Nanobody variants against 2-amino-4-hydroxy-6-hydroxymethyldihydropteridine pyrophosphokinase

The surface covered by the nanobody ran from a largely polar helix, across a strand flanked by hydrophobic side chains, to loops bearing charged residues and a tryptophan. It belonged to 2-amino-4-hydroxy-6-hydroxymethyldihydropteridine pyrophosphokinase, an enzyme of folate biosynthesis. All structures and binding effects here were estimates from a structure prediction model, presumably reasonable but never measured.

Target sequence: MNNIAYIALGSNIGDRETYLRQAVALLHQHAAVTVTKVSSIYETDPVGYEDQAQFLNMAVEIKTSLNPFELLELTQQIENELGRTREVRWGPRTADLDILLFNRENIETEQLIVPHPRMYERLFVLAPLAEICQQVEKEATSAETDQEGVRVWKQKSGVDEFVHSES

Starting nanobody sequence: QGQLVESGGGLVQPGGSLRLSCADAGSFFRYSPMAWYRQAPGKERELVARINSFGQTDYADFVKGRFTISRDNAKSTLYLQMNSLKPEDTAMYYCARIRKYLGEEEYYWGQGTRVTVSA

Here is the predicted structure of the unmutated complex.
Amino acid sequence: MNNIAYIALGSNIGDRETYLRQAVALLHQHAAVTVTKVSSIYETDPVGYEDQAQFLNMAVEIKTSLNPFELLELTQQIENELGRTREVRWGPRTADLDILLFNRENIETEQLIVPHPRMYERLFVLAPLAEICQQVEKEATSAETDQEGVRVWKQKSGVDEFVHSES
Amino acid sequence: QGQLVESGGGLVQPGGSLRLSCADAGSFFRYSPMAWYRQAPGKERELVARINSFGQTDYADFVKGRFTISRDNAKSTLYLQMNSLKPEDTAMYYCARIRKYLGEEEYYWGQGTRVTVSA
């Protein structure tokens, strides 16, 4: 496995932690993917008018033989398998998976932008990512990242403990 | 902006059928969720149907089984089979390619094709 990538995971409906753990387990059990680091889980206040459950957000580091578009397809497969489908974008979401970084590459296509500029504007992404990715530590230490409603919900426990809870 | 091209619109009698097509000239059709939207004069653009890269579909309630969205990844083409057409289906129909990032969706629109159901 010759690629290193970082994936953001989010959930705001149902048993949010269980959905995150299941998503990480589905990544880790894939033949072309190994999860190598997991972040703490953060809780983030919802954006907008709706009185919804707060988001849980985390990031993972993976090693993979997949190219960026194959990895995108895998993230979509996992989202689909975890329940609430992506066909309805105006309602609550079970789990979202987004590619944050892929090696040190810049990818700008119609379907995929990595790194996406909005990644650097989101504390709920930068805080967990900075725990596991040295490329981002400088950017995550900016004073403006302290202003959002983002807090540690559960301290990271390591890859093995995190993924073995799936049984 | 020239990468999504709709066709198949036209004038049809109530109860008739049309098949809309949307050709995607881009290289990444098979990875993209796709949708049909419509906009009638004086109304907001509204979802008609969507289909993910795995062929799973979702329909607006007003469709009531009359329309079928499908895709052919080998031809990079999205379809909307429209049956039992009603005057209220008269609208400009738009193909959309969707890109998701961090809980937000970005839409890439075609030029649209007009459907008129005659009264």

Residues were numbered sequentially along each chain, not by an antibody scheme. In the starting model, the binder's CDR1 lay between the target helix carrying F69 and E73 and the loop around Q111. CDR2 sat farther along that helix, by Q76 and N80, and CDR3 reached the strand at D98. Each candidate carried one substitution in the template, meaning the best design up to that point.

The first candidate carried F28L in CDR1, where the phenylalanine rested against target F69, T109 and Q111. It was predicted to bind about as well as the starting design, which remained the template. Leucine still touched F69 and Q111 but not T109, suggesting that a smaller hydrophobic group could do much the same job as the ring.

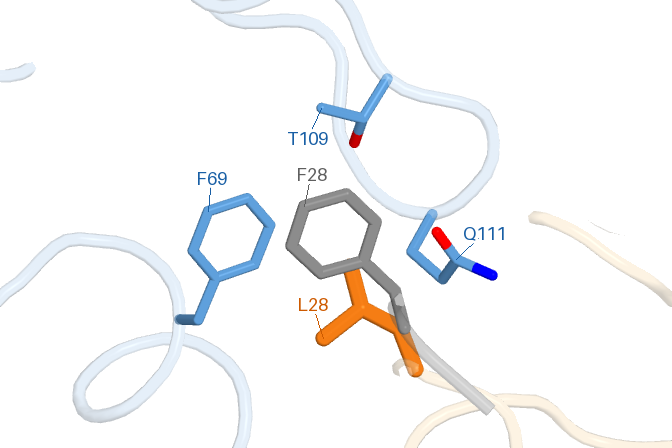
F28L beside target F69, T109 and Q111, with the old side chain in gray, the new one in orange and target residues in blue. The close-ups each come from a single predicted structure, whose polar contacts are dashed; the text counts only contacts that most of the models share.

L102T replaced a CDR3 leucine that lay against target D98, M119 and V125 and hydrogen-bonded to D98 through its backbone. The candidate was predicted to bind worse and was set aside. The model could not place it reliably, so its contacts were unknown. A short, polar threonine would probably fill the hydrophobic space by M119 and V125 less well.

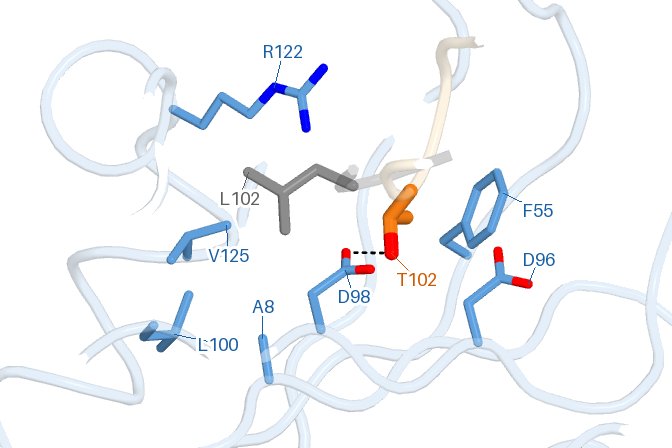
L102T among target D98, L100, R122 and V125.

In CDR2, R50S shortened an arginine that had no consistent contact with the target. Predicted binding was essentially unchanged, and the template kept arginine. Serine touched target W90, while binder K100 lost its bonds to target E79 and L97 and binder R99 lost its packing against Q111. The contacts did not explain why those losses cost so little.

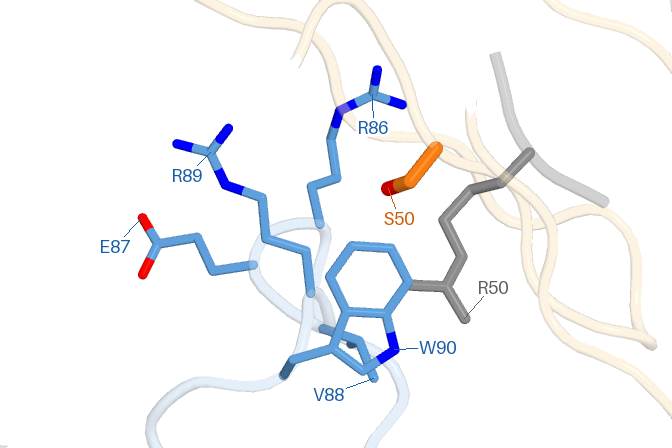
R50S near the target stretch from R86 to W90.

F54M exchanged a CDR2 ring that sat on target Q76 and Q77 for methionine. This candidate was predicted to bind better and became the template. Methionine reached target G83 and R84 instead, and binder Y108 came against E110, although binder R99 lost contacts with E110 and Q111, and K100 its salt bridge to E79. A flexible side chain may have followed this polar surface more easily than a rigid ring.

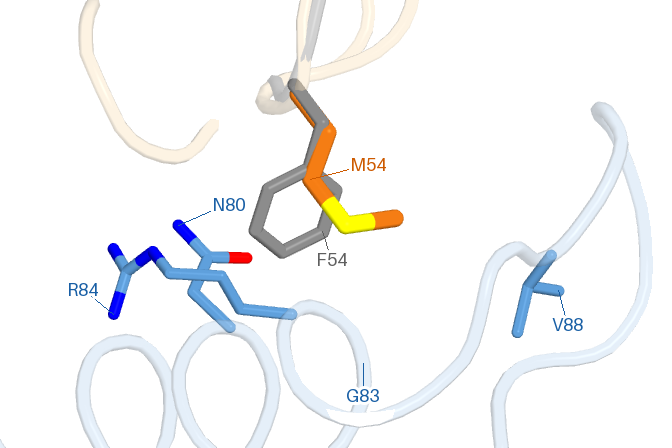
F54M with target N80, G83 and R84, the old binder overlaid on the new pose.

R99F altered a CDR3 arginine that, in the new template, hydrogen-bonded to the backbone of target Q111. Binding was predicted to be far worse, and the substitution was dropped. No dependable arrangement of the complex emerged. A phenylalanine side chain cannot donate a hydrogen bond, and its bulk plausibly fitted poorly against the loop backbone.

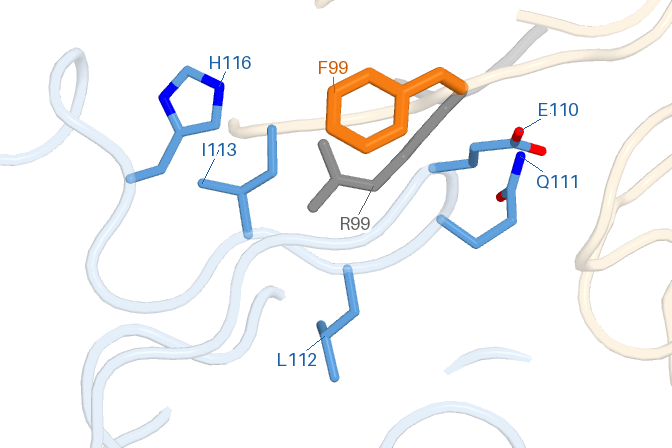
R99F beside target E110, Q111, I113 and H116.

The next candidate, R50Y, changed the CDR2 arginine, which in this template leaned on target W90. It was predicted to bind worse, so arginine stayed. Tyrosine also met W90, but the binder shifted and CDR1 rearranged: F28 left target L72 and E73, Y31 moved its packing from Q76 to F69, and S32 gained a hydrogen bond to Q111. Making room for a stiff ring may have disturbed the fit elsewhere.

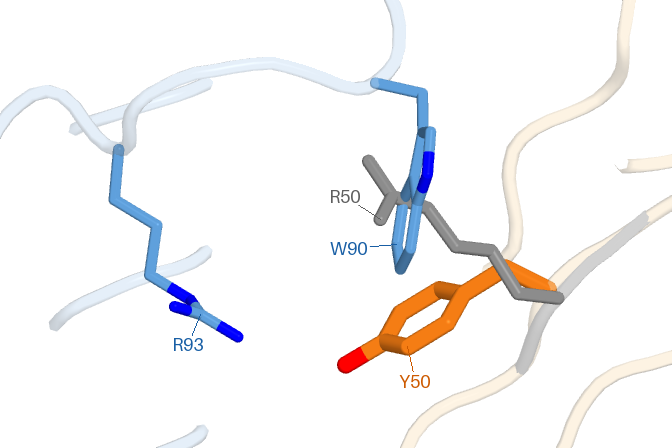
R50Y with target W90 and R93, the old binder overlaid on the new pose.

At the end of CDR3, Y108D replaced a tyrosine that lay against target E110 and hydrogen-bonded to its backbone. The prediction was for worse binding, and tyrosine was retained. Aspartate made no lasting contact, and binder R99 lost its bond to the Q111 backbone, although binder Q3 picked up a hydrogen bond to E110. The short acid probably lacked the reach of tyrosine and may have been repelled by the glutamate.

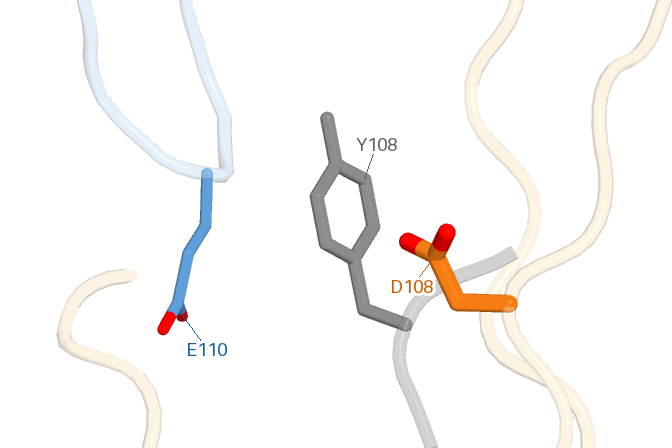
Y108D and target E110.

R97T, at the base of CDR3, changed an arginine that formed a salt bridge with the same target E110. This candidate was predicted to bind worse and was not kept. Threonine did not engage the target steadily, and binder E106 lost a hydrogen bond to target H116. Removing a long, positive side chain beside an acidic loop was the likely cost.

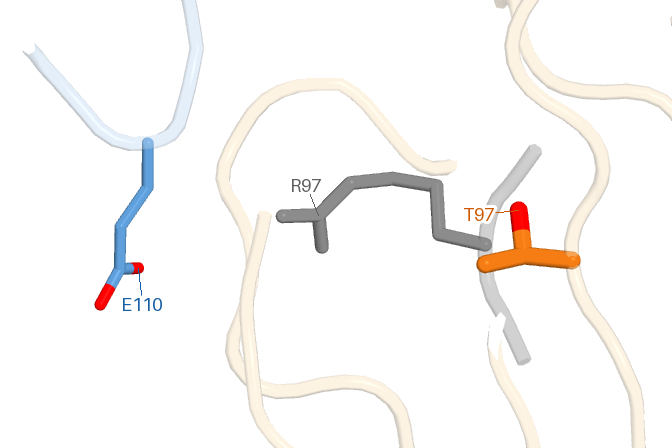
R97T and target E110.

F28D put an acid in place of the CDR1 phenylalanine, which by then touched target F69, L72, E73 and Q111. It was predicted to bind better and joined F54M in the template. The binder shifted, and aspartate hydrogen-bonded to target T109 and the backbone of E110 and Q111. Binder S27 gained a backbone bond to E110, while Y31 moved from Q76 and Q77 onto F69 and L72. A carboxylate is a good acceptor for backbone NH groups, which apparently outweighed the nearby negative charge of E110, especially with Y31 covering the vacated hydrophobic patch.

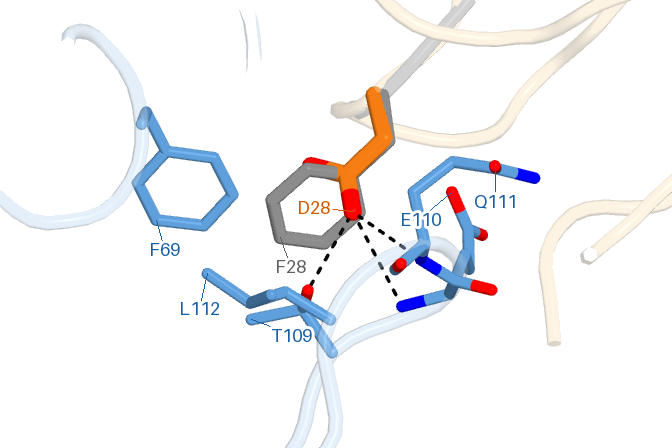
F28D with target F69, T109, E110 and Q111, the old binder overlaid on the new pose.

D28L then exchanged that aspartate, with its hydrogen bonds to target T109, E110 and Q111, for a nonpolar side chain of similar shape. Predicted binding was worse, and aspartate remained. The pose moved again, with leucine on target L72, and binder S27 lost its bond to E110, R30 its salt bridge to E73, and Y31 its contact with F69. This agreed with the earlier tie between leucine and phenylalanine: hydrophobic packing here seemed worth less than bonding to the loop.

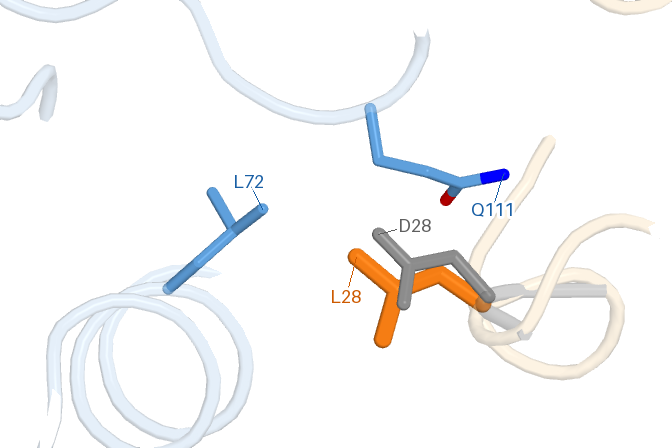
D28L with target L72 and Q111, the old binder overlaid on the new pose.

K100L changed a CDR3 lysine that formed salt bridges with target E79 and D98, hydrogen-bonded to the L97 backbone and lay against the similarly charged R93. The candidate was predicted to bind far worse and was discarded. Its position on the target was too uncertain to read contacts from. Leucine presumably left the acids and the backbone carbonyl without a partner.

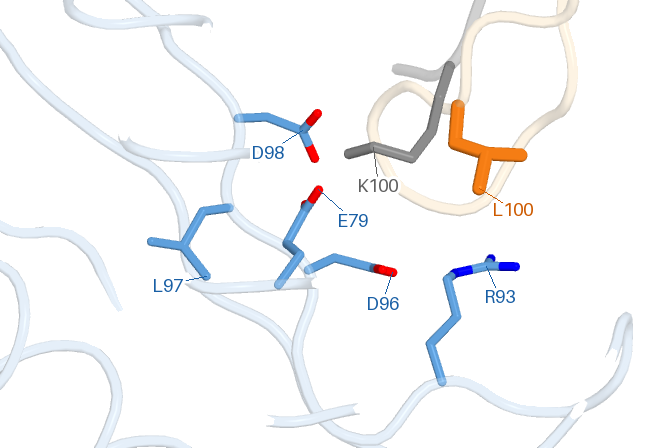
K100L among target E79, R93, L97 and D98.

Next door, Y101F removed the hydroxyl from a ring that rested on target D98, H116 and M119. Better binding was predicted, and the substitution was carried forward with F28D and F54M. Phenylalanine kept those contacts and added target L100 and R118, while binder L102 gave up M119. Without a hydroxyl needing water or a bonding partner, the ring may have settled more closely into this partly hydrophobic site.

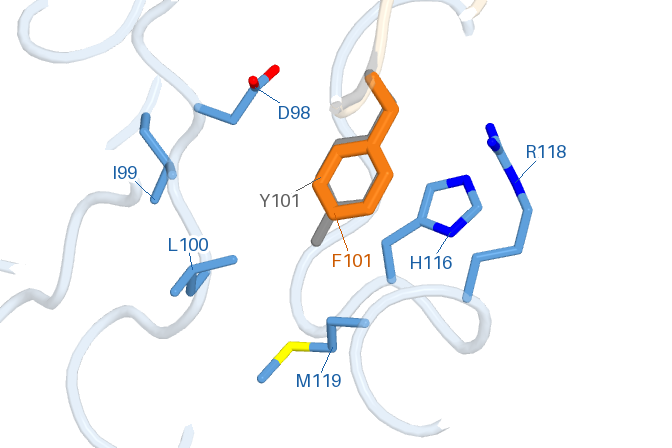
Y101F among target D98, L100, H116, R118 and M119.

N52L replaced a CDR2 asparagine that hydrogen-bonded to target N80. This candidate was predicted to bind far worse, leaving the template as it was. Leucine lay against Q76 and N80, and binder S53 and M54 gained contacts with target E73, but binder S27 and D28 lost hydrogen bonds to the loop at T109 and E110. The asparagine may have held CDR2 at a point on the helix that also let CDR1 reach that loop.

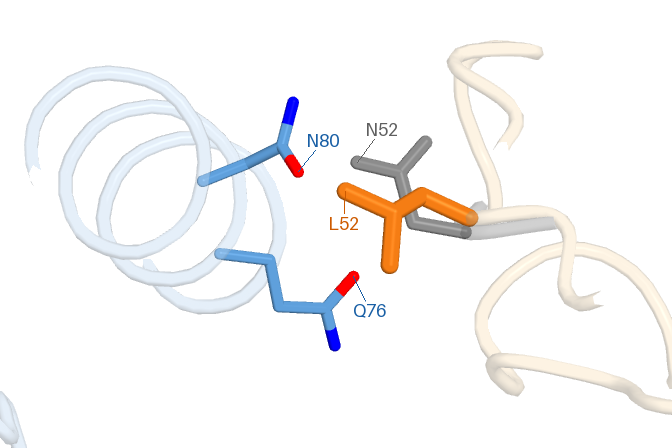
N52L with target Q76 and N80, the old binder overlaid on the new pose.

Q56Y enlarged a CDR2 glutamine that only grazed target N80 and R84. The model predicted far worse binding, and glutamine was kept. Tyrosine made contact with N80, R84 and R89 and hydrogen-bonded to R84, yet binder D28 lost its bonds to T109 and the E110 backbone. The added bulk on one edge of the interface possibly pulled CDR1 out of place on the other.

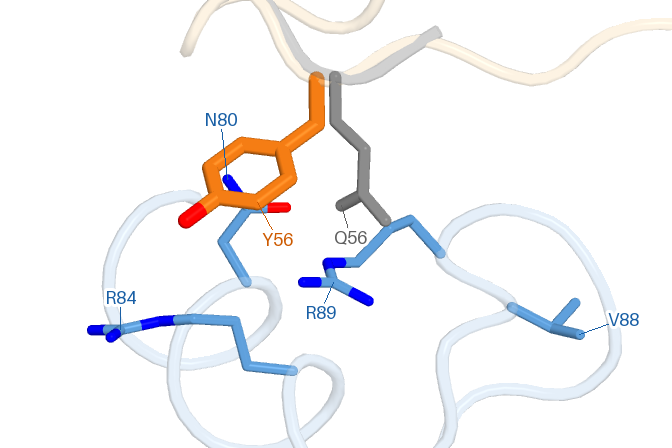
Q56Y beside target N80, R84, V88 and R89.

D28N turned the CDR1 aspartate, bonded to target T109 and the backbone of E110 and Q111, into its neutral amide. It was predicted to bind far worse and was rejected. Asparagine held only a hydrogen bond from its own backbone to Q111, while binder Y31 lost target L72 and N52 lost N80. Because the amide trades an acceptor oxygen for a donor group, the result suggested that the loop favored the carboxylate itself, and that similar size and polarity were not enough.

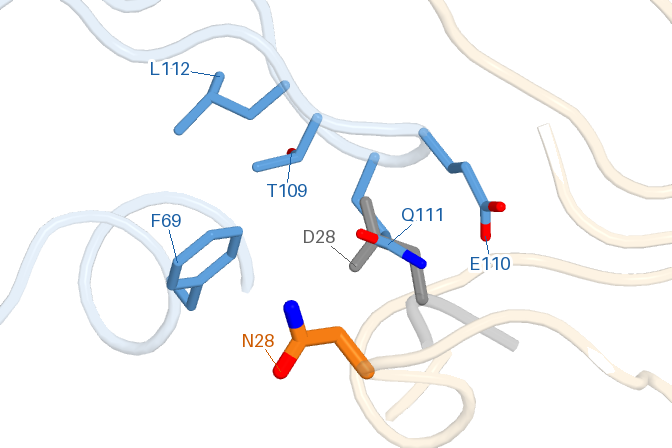
D28N beside target T109, E110 and Q111.

K100Y placed an aromatic ring where the CDR3 lysine paired with target E79 and D98 and bonded to the L97 backbone. Far worse binding was predicted, so lysine stayed. As with leucine, the model found no trustworthy placement. Tyrosine can donate a hydrogen bond but carries no positive charge, so both results pointed to charge as the likely requirement.

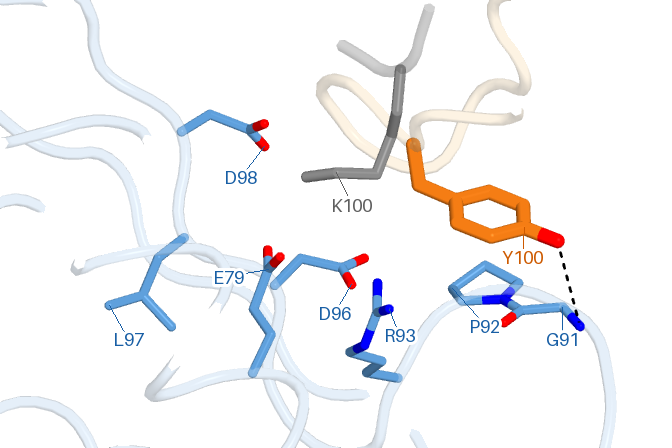
K100Y among target E79, R93, D96, L97 and D98.

R50M substituted the CDR2 arginine, which had no persistent target contact in this template. The candidate was predicted to bind about equally well and was not adopted. Methionine rested on target W90, with no other contacts changed. Serine, tyrosine and methionine had all touched W90 without a predicted gain, so that contact seemed to add little from this position.

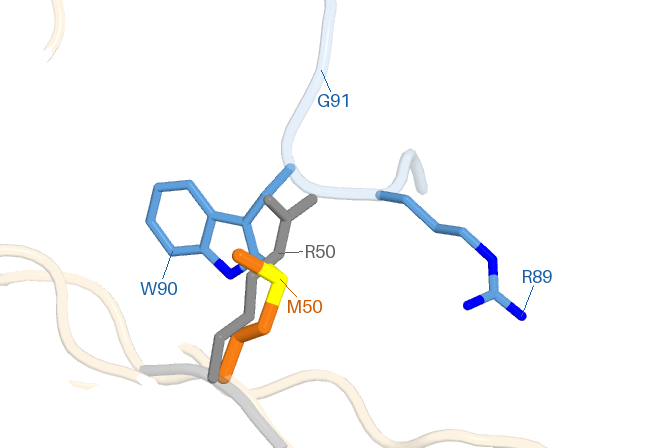
R50M near target R89, W90 and G91.

G26S added a small side chain to a CDR1 glycine that just brushed target E110. Predicted binding stayed about level, and the template kept glycine. Serine lay against E110, but neighboring binder S27 lost its backbone hydrogen bond to that residue, and the gain and loss may have cancelled.

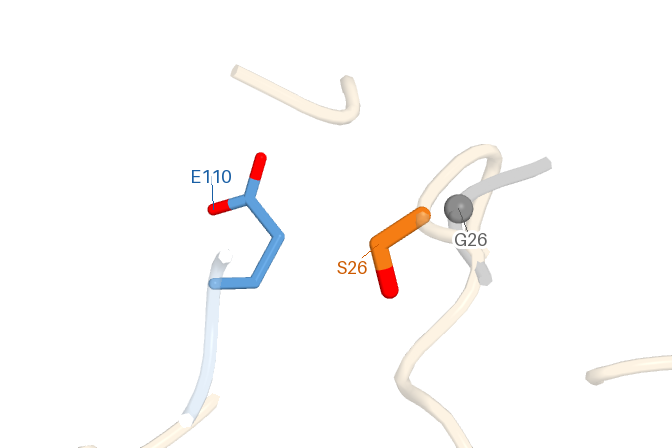
G26S and target E110.

The best design overall combined F28D, F54M and Y101F. It was predicted to bind far better than the starting nanobody, and its interface was modelled with confidence.

Final nanobody sequence: QGQLVESGGGLVQPGGSLRLSCADAGSDFRYSPMAWYRQAPGKERELVARINSMGQTDYADFVKGRFTISRDNAKSTLYLQMNSLKPEDTAMYYCARIRKFLGEEEYYWGQGTRVTVSA

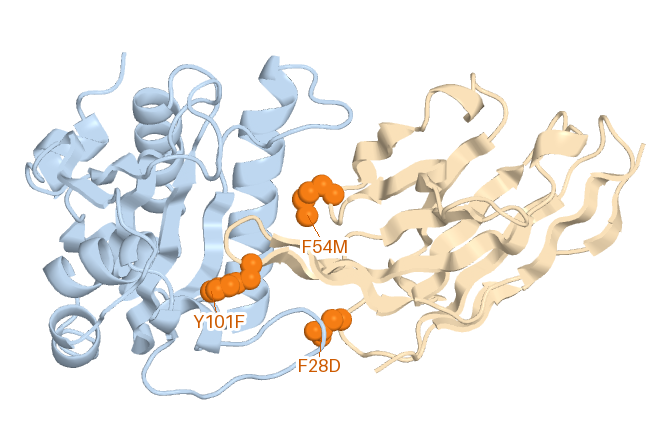
The whole final complex, with the target in pale blue, the binder in pale orange and side chains that differ from the start as orange spheres.

Taken together, the predictions favored a CDR3 with positive charges beside hydrophobic side chains. Binder K100 paired with target E79 and D98, while arginines at 97 and 99 met the loop around E110, where tyrosine at 108 also did better than an acid. Phenylalanine at 101 and leucine at 102 covered the patch formed by target L100, M119, F124 and V125. Binder E104, E105 and E106 paired with target arginines, though they were never varied.

In CDR1, the predictions favored aspartate at 28, bonded to the target loop from T109 to Q111, with binder Y31 covering F69 and L72. In CDR2 they favored asparagine at 52 for target N80 and a flexible methionine at 54, which in the final model lay along Q76, Q77 and N80. Binder position 26 tolerated serine, and position 50 serine or methionine, without benefit.

The changes to avoid, by these predictions, were removing the positive side chains at binder positions 97, 99 or 100, neutralizing D28, making 52 nonpolar, making 102 short and polar, and putting tyrosine at 50 or 56. New local contacts tended not to improve predicted binding when they came at the expense of the hydrogen bonds between CDR1 and the target loop.